# A strand-rich minibinder on D-arabinose 5-phosphate isomerase

The binder covered a mostly helical surface of D-arabinose 5-phosphate isomerase from Enterobacteriaceae. Methionine, leucine and valine side chains formed a hydrophobic patch there, bordered by a serine, an aspartate, arginines and the exposed backbone at the end of a helix. Every structure and every statement about binding here came from computation, not from experiment.

Target sequence: MKKILPAPHPAGALGARLLNKVHHLMRRDDAIPQVALTASVMDAMLELSRTGLGLVAVCDAQQQVQGVFTDGDLRRWLVGGGALTTPVNEAMTTGGTTLQAQSRAIDAKEILMKRKITAAPVVDENGKLTGAINLQDFYQAGII

Starting binder, 66 residues: MSKIILESKRKRVEIEGGILLEEERIKISDNLSLYVFIVDYKDDERVLIYLKRGDEVIYPLFSPIN

In silico complex, binder last:
């Protein structure tokens, strides 16, 4: 159980939430939803299904995030008659919001809320994919 | 239309009262198919997408078409 307890500070019970970093909470390793740039829409759809986070990071060979493929991107692609064999980079959202692994969890949560997105890839200081996190992960860790 | 319940390990979609407008089945392999439905649901067009492996549903999504 990874429940975060508040630490003392002048404003009371919020201290623990202010001290946690994104990398403490994020999904790691095989739990990270990702596909290579060479993947098809079908590959990305299956990765969406496998991980269940609502997004998949699309990465180059250096693990740099080039875009995201979301439940919404899949919906728009299929409704528009797009083929499953199409390279994912034609159907994805180019760029997209990423979070920094070393940033404070509370700051990262605010980014997601302000931008009205539910999940994002997490990158390290070199821009390499190192995790993924969604709003529910913050909630379950006590970051409100 | 009748009540439709689609449930996977991670997600459940329950649909009651919609009118099926369009339907497409895309066979991916012998044991895996993708279904795409356009539904008139409570005066809004929505899309239902799911994968079916054998008899199991493994990615139900029901959302506005836009």

In the starting model, binder I28, L34, V36, V47, I49 and L51 lay across target M42, M45, R75, L78, V79 and L84. Binder Y59 rested against target L48, S49, D71 and L74 and hydrogen-bonded to D71. On one side, binder R10 reached the backbone of target R50, and on another the binder's C-terminal residues made hydrogen bonds to target R75.

Each mutant was built on the best design so far, called the template, and compared with it. Mutations always refer to the binder.

## The rim and the central strands

I26V+I65V was predicted to diminish binding. Binder I26, on strand 3, had only grazed target L84, while I65 in the tail had leaned on target V79 and hydrogen-bonded through its backbone to R75. Valine is one carbon shorter, so some packing at the rim may have been lost, but the mutant could not be placed reliably enough to check. The starting design remained the template.

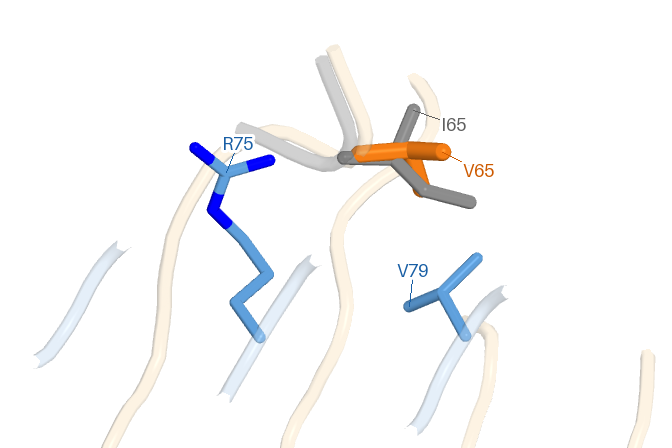
I65V beside target R75 and V79, with the old side chain in gray, the new one in orange and target residues in blue. These views use one predicted model apiece and draw its polar contacts as dashes; the description keeps to bonds found in a majority of the models.

With L32F+L61E, predicted binding was much weaker. Binder L32 had made only a glancing contact with target L46, and L61 had packed against target D71. The mutant gave no trustworthy model of the complex. A glutamate next to that aspartate would plausibly be repelled, though the bulkier phenylalanine may also have contributed.

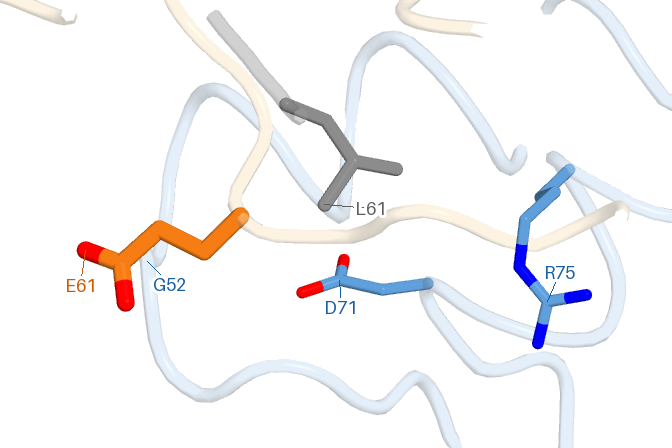
L61E laid onto the earlier design's pose, with target G52, D71 and R75.

L34V+Y59P underperformed badly in silico, and its position on the target was uncertain. Binder L34 had spanned target M45, L78 and L84, a reach that valine might struggle to match. Proline removed the ring and hydroxyl that Y59 had presented to the site around target D71. It also lacks a backbone NH, which could have disturbed strand 6 itself.

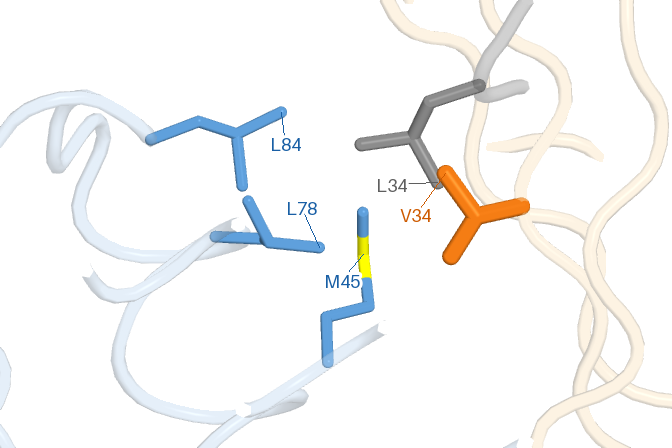
L34V with target M45, L78 and L84.

## Strand positions outside the contact patch

V39I+Y50F was predicted to boost binding and became the template. Neither position, on binder strands 4 and 5, touched the target consistently before or after. Binder R10 actually lost its packing against target T51, and Y59 its contact with target L74, so the contacts did not explain the gain. Both mutations added hydrophobic character and may have acted through the binder's own fold.

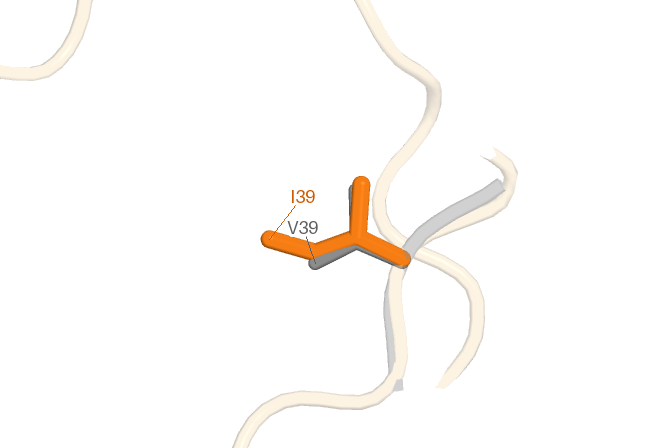
V39I, with no target residue close enough to be drawn.

S33D+F37Y left predicted binding about the same. These strand 4 positions stayed clear of the target, which may be why the added charge and hydroxyl were tolerated. Elsewhere, binder R10 picked up a contact with target G52 and I28 one with target M45, to no net effect. The template was unchanged.

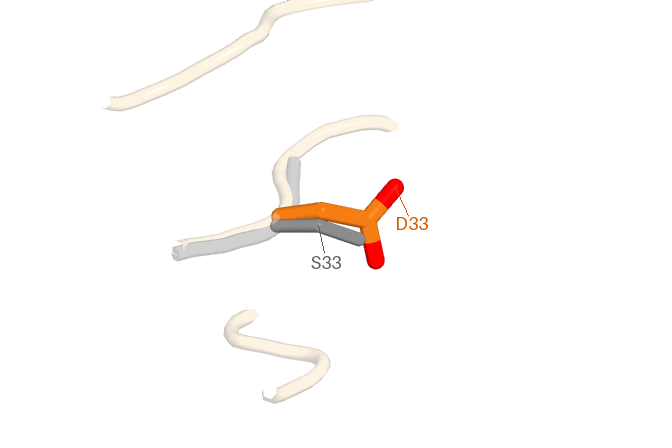
S33D, with no target residue near enough to appear.

S33D+P60I outperformed the template by a wide margin in silico and replaced it. Again, neither mutated residue made a lasting contact with the target. The neighbours of position 60 did, however: binder I58 showed a backbone hydrogen bond to target S49, and Y59 regained target L74. Binder R10 also settled against target G52.

Isoleucine suits a β-strand far better than proline, so a more regular strand 6 may have presented I58 and Y59 better. That would fit the neutral result of S33D with its earlier partner, but neither mutation was tested alone. From here, the template carried S33D+V39I+Y50F+P60I.

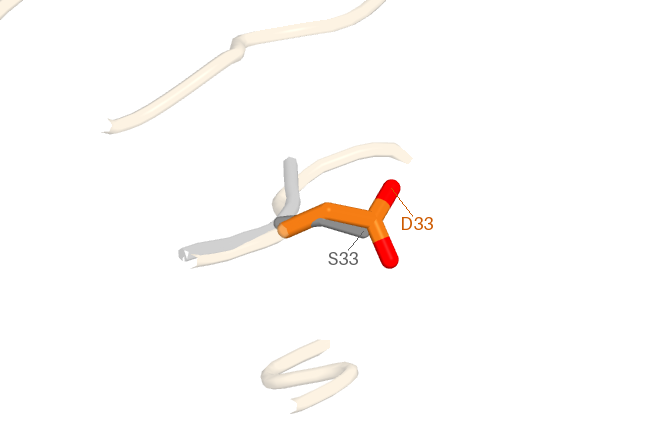
S33D in this mutant, where no target residue is within drawing range.

## Around target D71 and R75

Predicted binding was far weaker for L51W+Y59H. The tryptophan kept binder L51's contact with target M45 and extended to S49 and L74. The histidine still hydrogen-bonded to target D71 and touched L48 and S49, but no longer packed against D71 or L74. Binder I58 also lost its backbone bond to target S49. A large ring crowding in beside a smaller one may have unseated strand 6, and the tryptophan's extra contacts did not make up the difference.

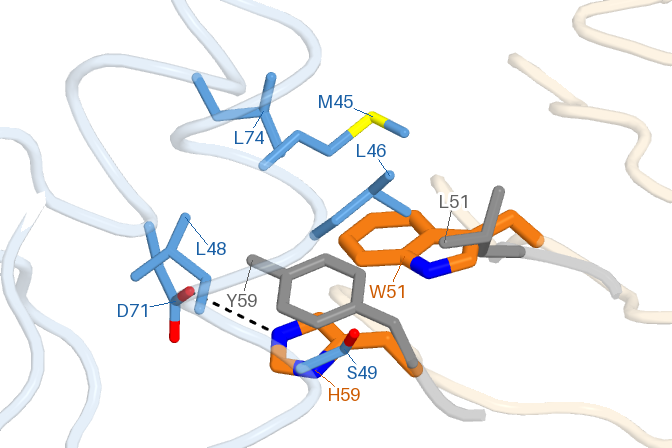
Y59H and L51W with target M45, L46, L48, S49, D71 and L74.

I28Y+Y59R was predicted to diminish binding sharply, and no dependable pose emerged. Binder I28 had packed against target L84, where tyrosine would bring more bulk and a polar tip. Arginine at binder position 59 could in principle pair with target D71, but its flexible, charged side chain was probably a poor substitute for a ring lying against target L48 and L74.

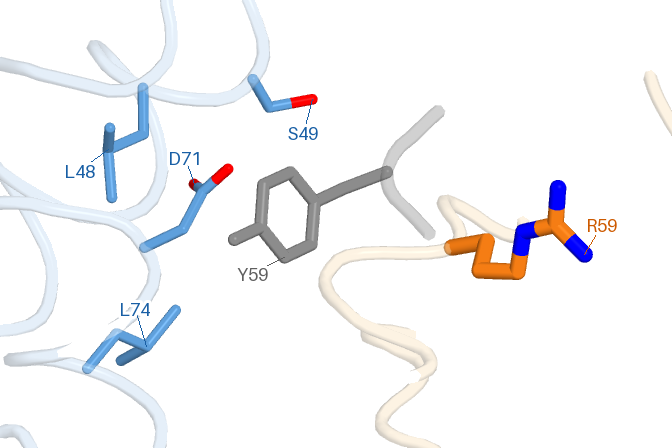
Y59R with target L48, S49, D71 and L74.

S63A+N66E made no appreciable difference to predicted binding, and the template stayed. Alanine gave up the hydrogen bond from binder S63 to target R75. The terminal glutamate only brushed that arginine, as the asparagine had in the template. This suggested that the serine's bond was dispensable and that a nearby negative charge offered little, although the two effects could have cancelled.

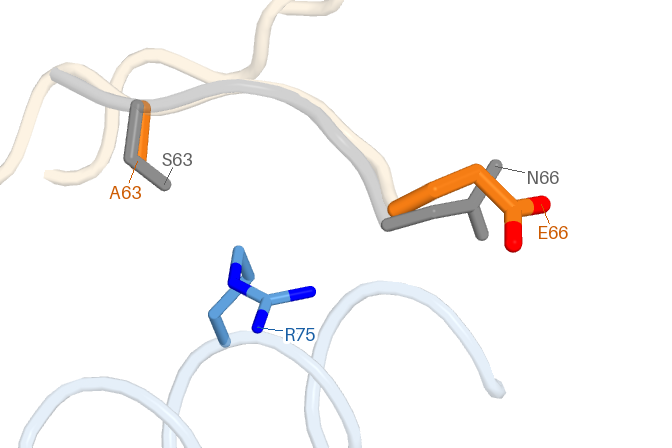
N66E and S63A with target R75.

I49E+P64Y fell far below the template in predicted binding. The glutamate still lay against target R75 and L78, as binder I49 had, and the tyrosine gained a backbone hydrogen bond to R75 where proline had scarcely made contact. However, binder V36 came away from target L78, and binder L51 from target M45. A carboxylate at the edge of the hydrophobic patch probably loosened the surrounding packing, even with an arginine close by.

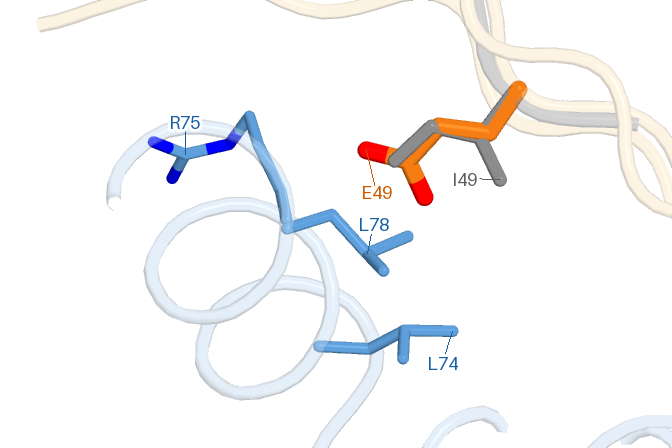
I49E with target L74, R75 and L78.

V36I+Y59Q also underperformed heavily in silico. Isoleucine kept binder V36's contact with target L78, but glutamine held none of the contacts of Y59. Binder R10 lost its hydrogen bonds to the backbone of target S49 and R50, along with its packing on G52. Meanwhile, binder I60 met target M45 and binder L61 met target R75, as though the binder had shifted once the tyrosine was gone.

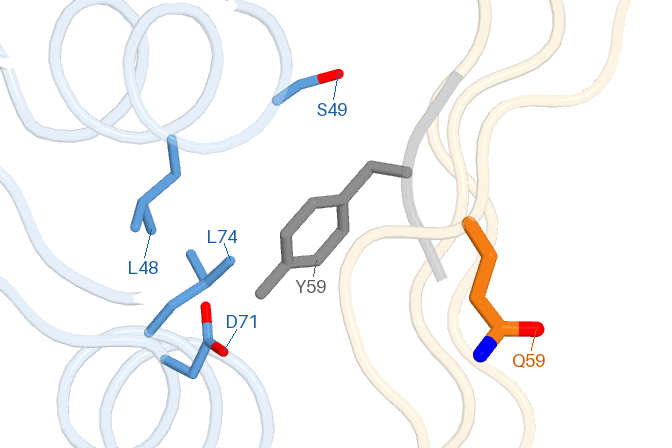
Y59Q with target L48, S49, D71 and L74.

For I58T+Y59K, predicted binding was again much weaker. Threonine lost binder I58's backbone bond to target S49, and lysine found no stable partner despite the nearby target D71. Binder R10 let go of the same residues as before, I60 and L61 made the same new contacts, and I49 now touched target L74. Seeing this rearrangement with different partner mutations suggested that the ring at position 59 helped set the binder's whole position.

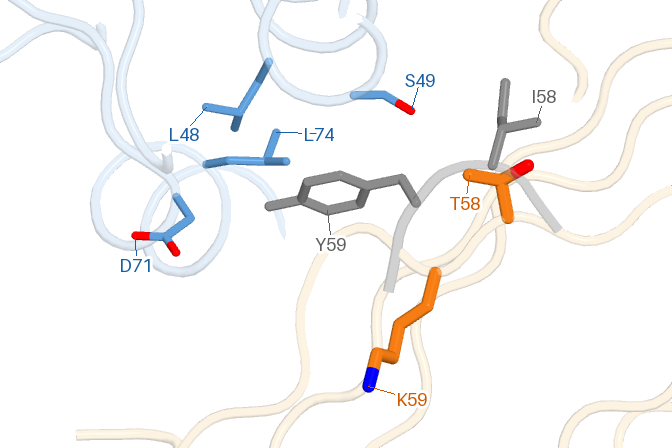
Y59K and I58T with target L48, S49, D71 and L74.

## The hydrophobic patch and the end of the helix

R10T+L34W was predicted to cause a large drop in binding. Binder R10 had bonded to the backbone of target S49 and R50 and rested on G52, whereas threonine reached none of them. Tryptophan at binder position 34 kept target M45 but exchanged L78 and L84 for L74, and binder I28 lost target L84 too. Both the helix end and the hydrophobic patch were affected, so the loss could not be assigned to one mutation.

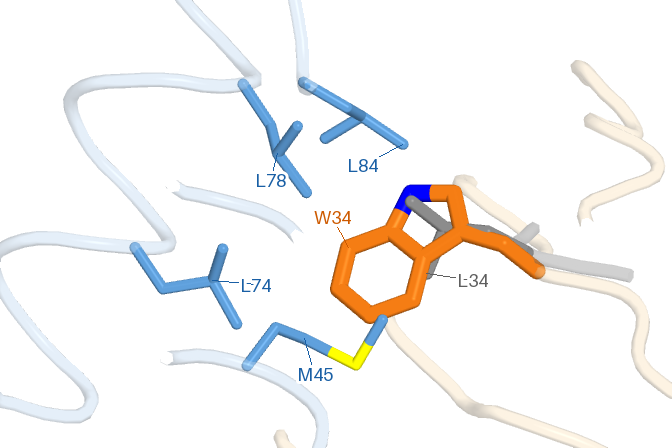
L34W with target M45, L74, L78 and L84.

L34I+I49L, a swap of isomers, underperformed in silico. Isoleucine at binder position 34 retained target M45, L78 and L84. Leucine at position 49 kept target L78 but traded R75 for L74, and binder R10 lost its bond to the backbone of target S49. Since size and hydrophobicity were unchanged, side-chain branching seemed to matter to the fit.

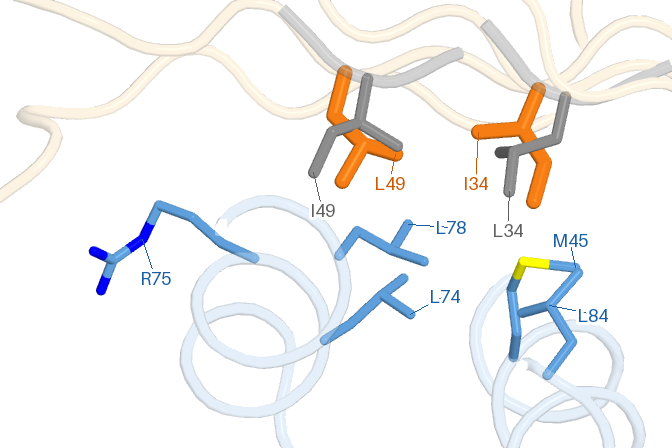
L34I and I49L with target M45, L74, R75, L78 and L84.

With L51R+N66Q, predicted binding was far weaker and the model of the complex was unreliable. Binder L51 had packed against target M45, in largely nonpolar surroundings ill suited to a charged group. Binder N66 had hardly engaged target R75, and glutamine is chemically similar. The arginine was therefore the likelier cause, though it was not isolated.

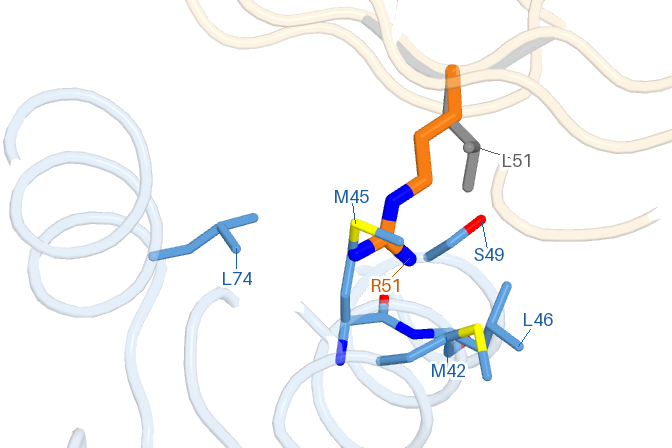
L51R laid onto the earlier design's pose, with target M42, M45, L46, S49 and L74.

R10S+N66Y was predicted to diminish binding. The tyrosine stayed as marginal to target R75 as the asparagine had been, while serine lost all of binder R10's contacts with target S49, R50 and G52. Backbone carbonyls at the C-terminal end of a helix are natural partners for arginine, and serine was presumably too short to reach them.

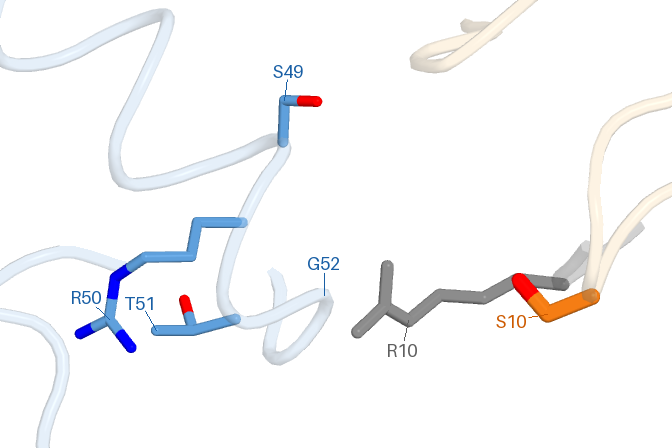
R10S with target S49, R50, T51 and G52.

R10H+Y59W underperformed markedly in silico. Histidine touched target G52 but made neither of binder R10's backbone hydrogen bonds. Tryptophan preserved much of what Y59 had done, including the bond to target D71, but lost target L48. Binder V36 also left target L78, while binder L61 gained target R75. An aromatic hydrogen-bond donor at position 59 was thus not enough, at least with the arginine also gone.

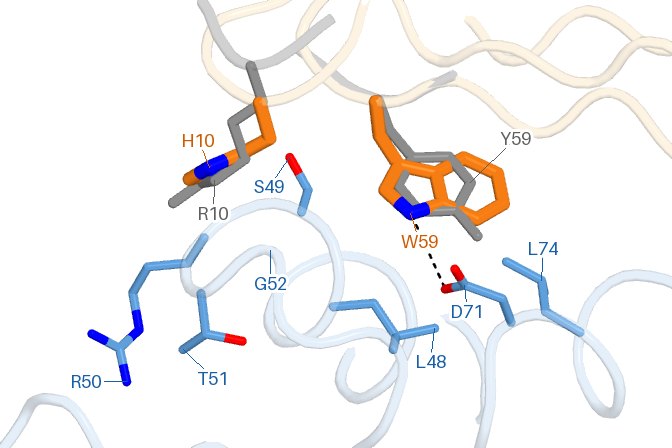
Y59W and R10H with target L48, S49, R50, T51, G52, D71 and L74.

## The complete interface

The best design carried S33D+V39I+Y50F+P60I. Its predicted binding was much stronger than that of the starting design, and its interface was modelled with confidence.

Final binder: MSKIILESKRKRVEIEGGILLEEERIKISDNLDLYVFIIDYKDDERVLIFLKRGDEVIYILFSPIN

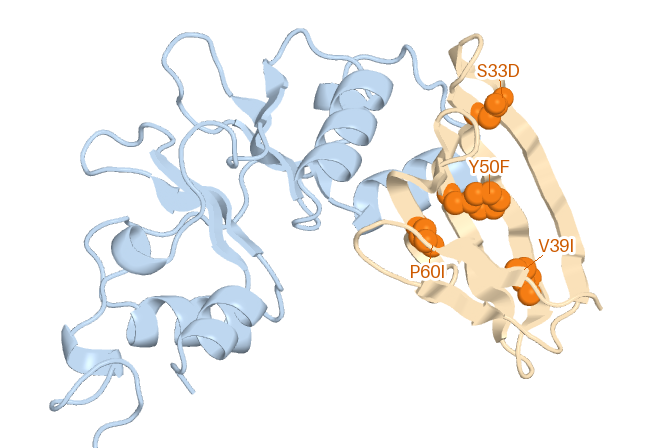
The final complex, with the target in pale blue, the binder in pale orange and the side chains that differ from the start as orange spheres.

The predictions favored tyrosine at binder position 59, packed against target L48, S49 and L74 and hydrogen-bonded to D71, with the backbone of binder I58 bonded to target S49. They also favored arginine at position 10, long enough to reach the backbone of target S49 and R50. Every mutant that replaced Y59 or R10 did worse, although each carried a second mutation.

Over target M45, L78, V79 and L84, the models preferred the existing aliphatic side chains: binder I28, L34, V36, V47, I49, L51 and I65. Mutants that put a charge or a large ring into this patch fared poorly, as did the one with an acid facing target D71, and even conservative swaps came with losses. The side chains of binder S63 and N66 appeared less demanding.

The predicted gains all came from positions with no steady target contact. For this surface, the predictions favored keeping the contacting side chains and adjusting the strands that support them, as in the design with D33, I39, F50 and isoleucine in place of proline at 60.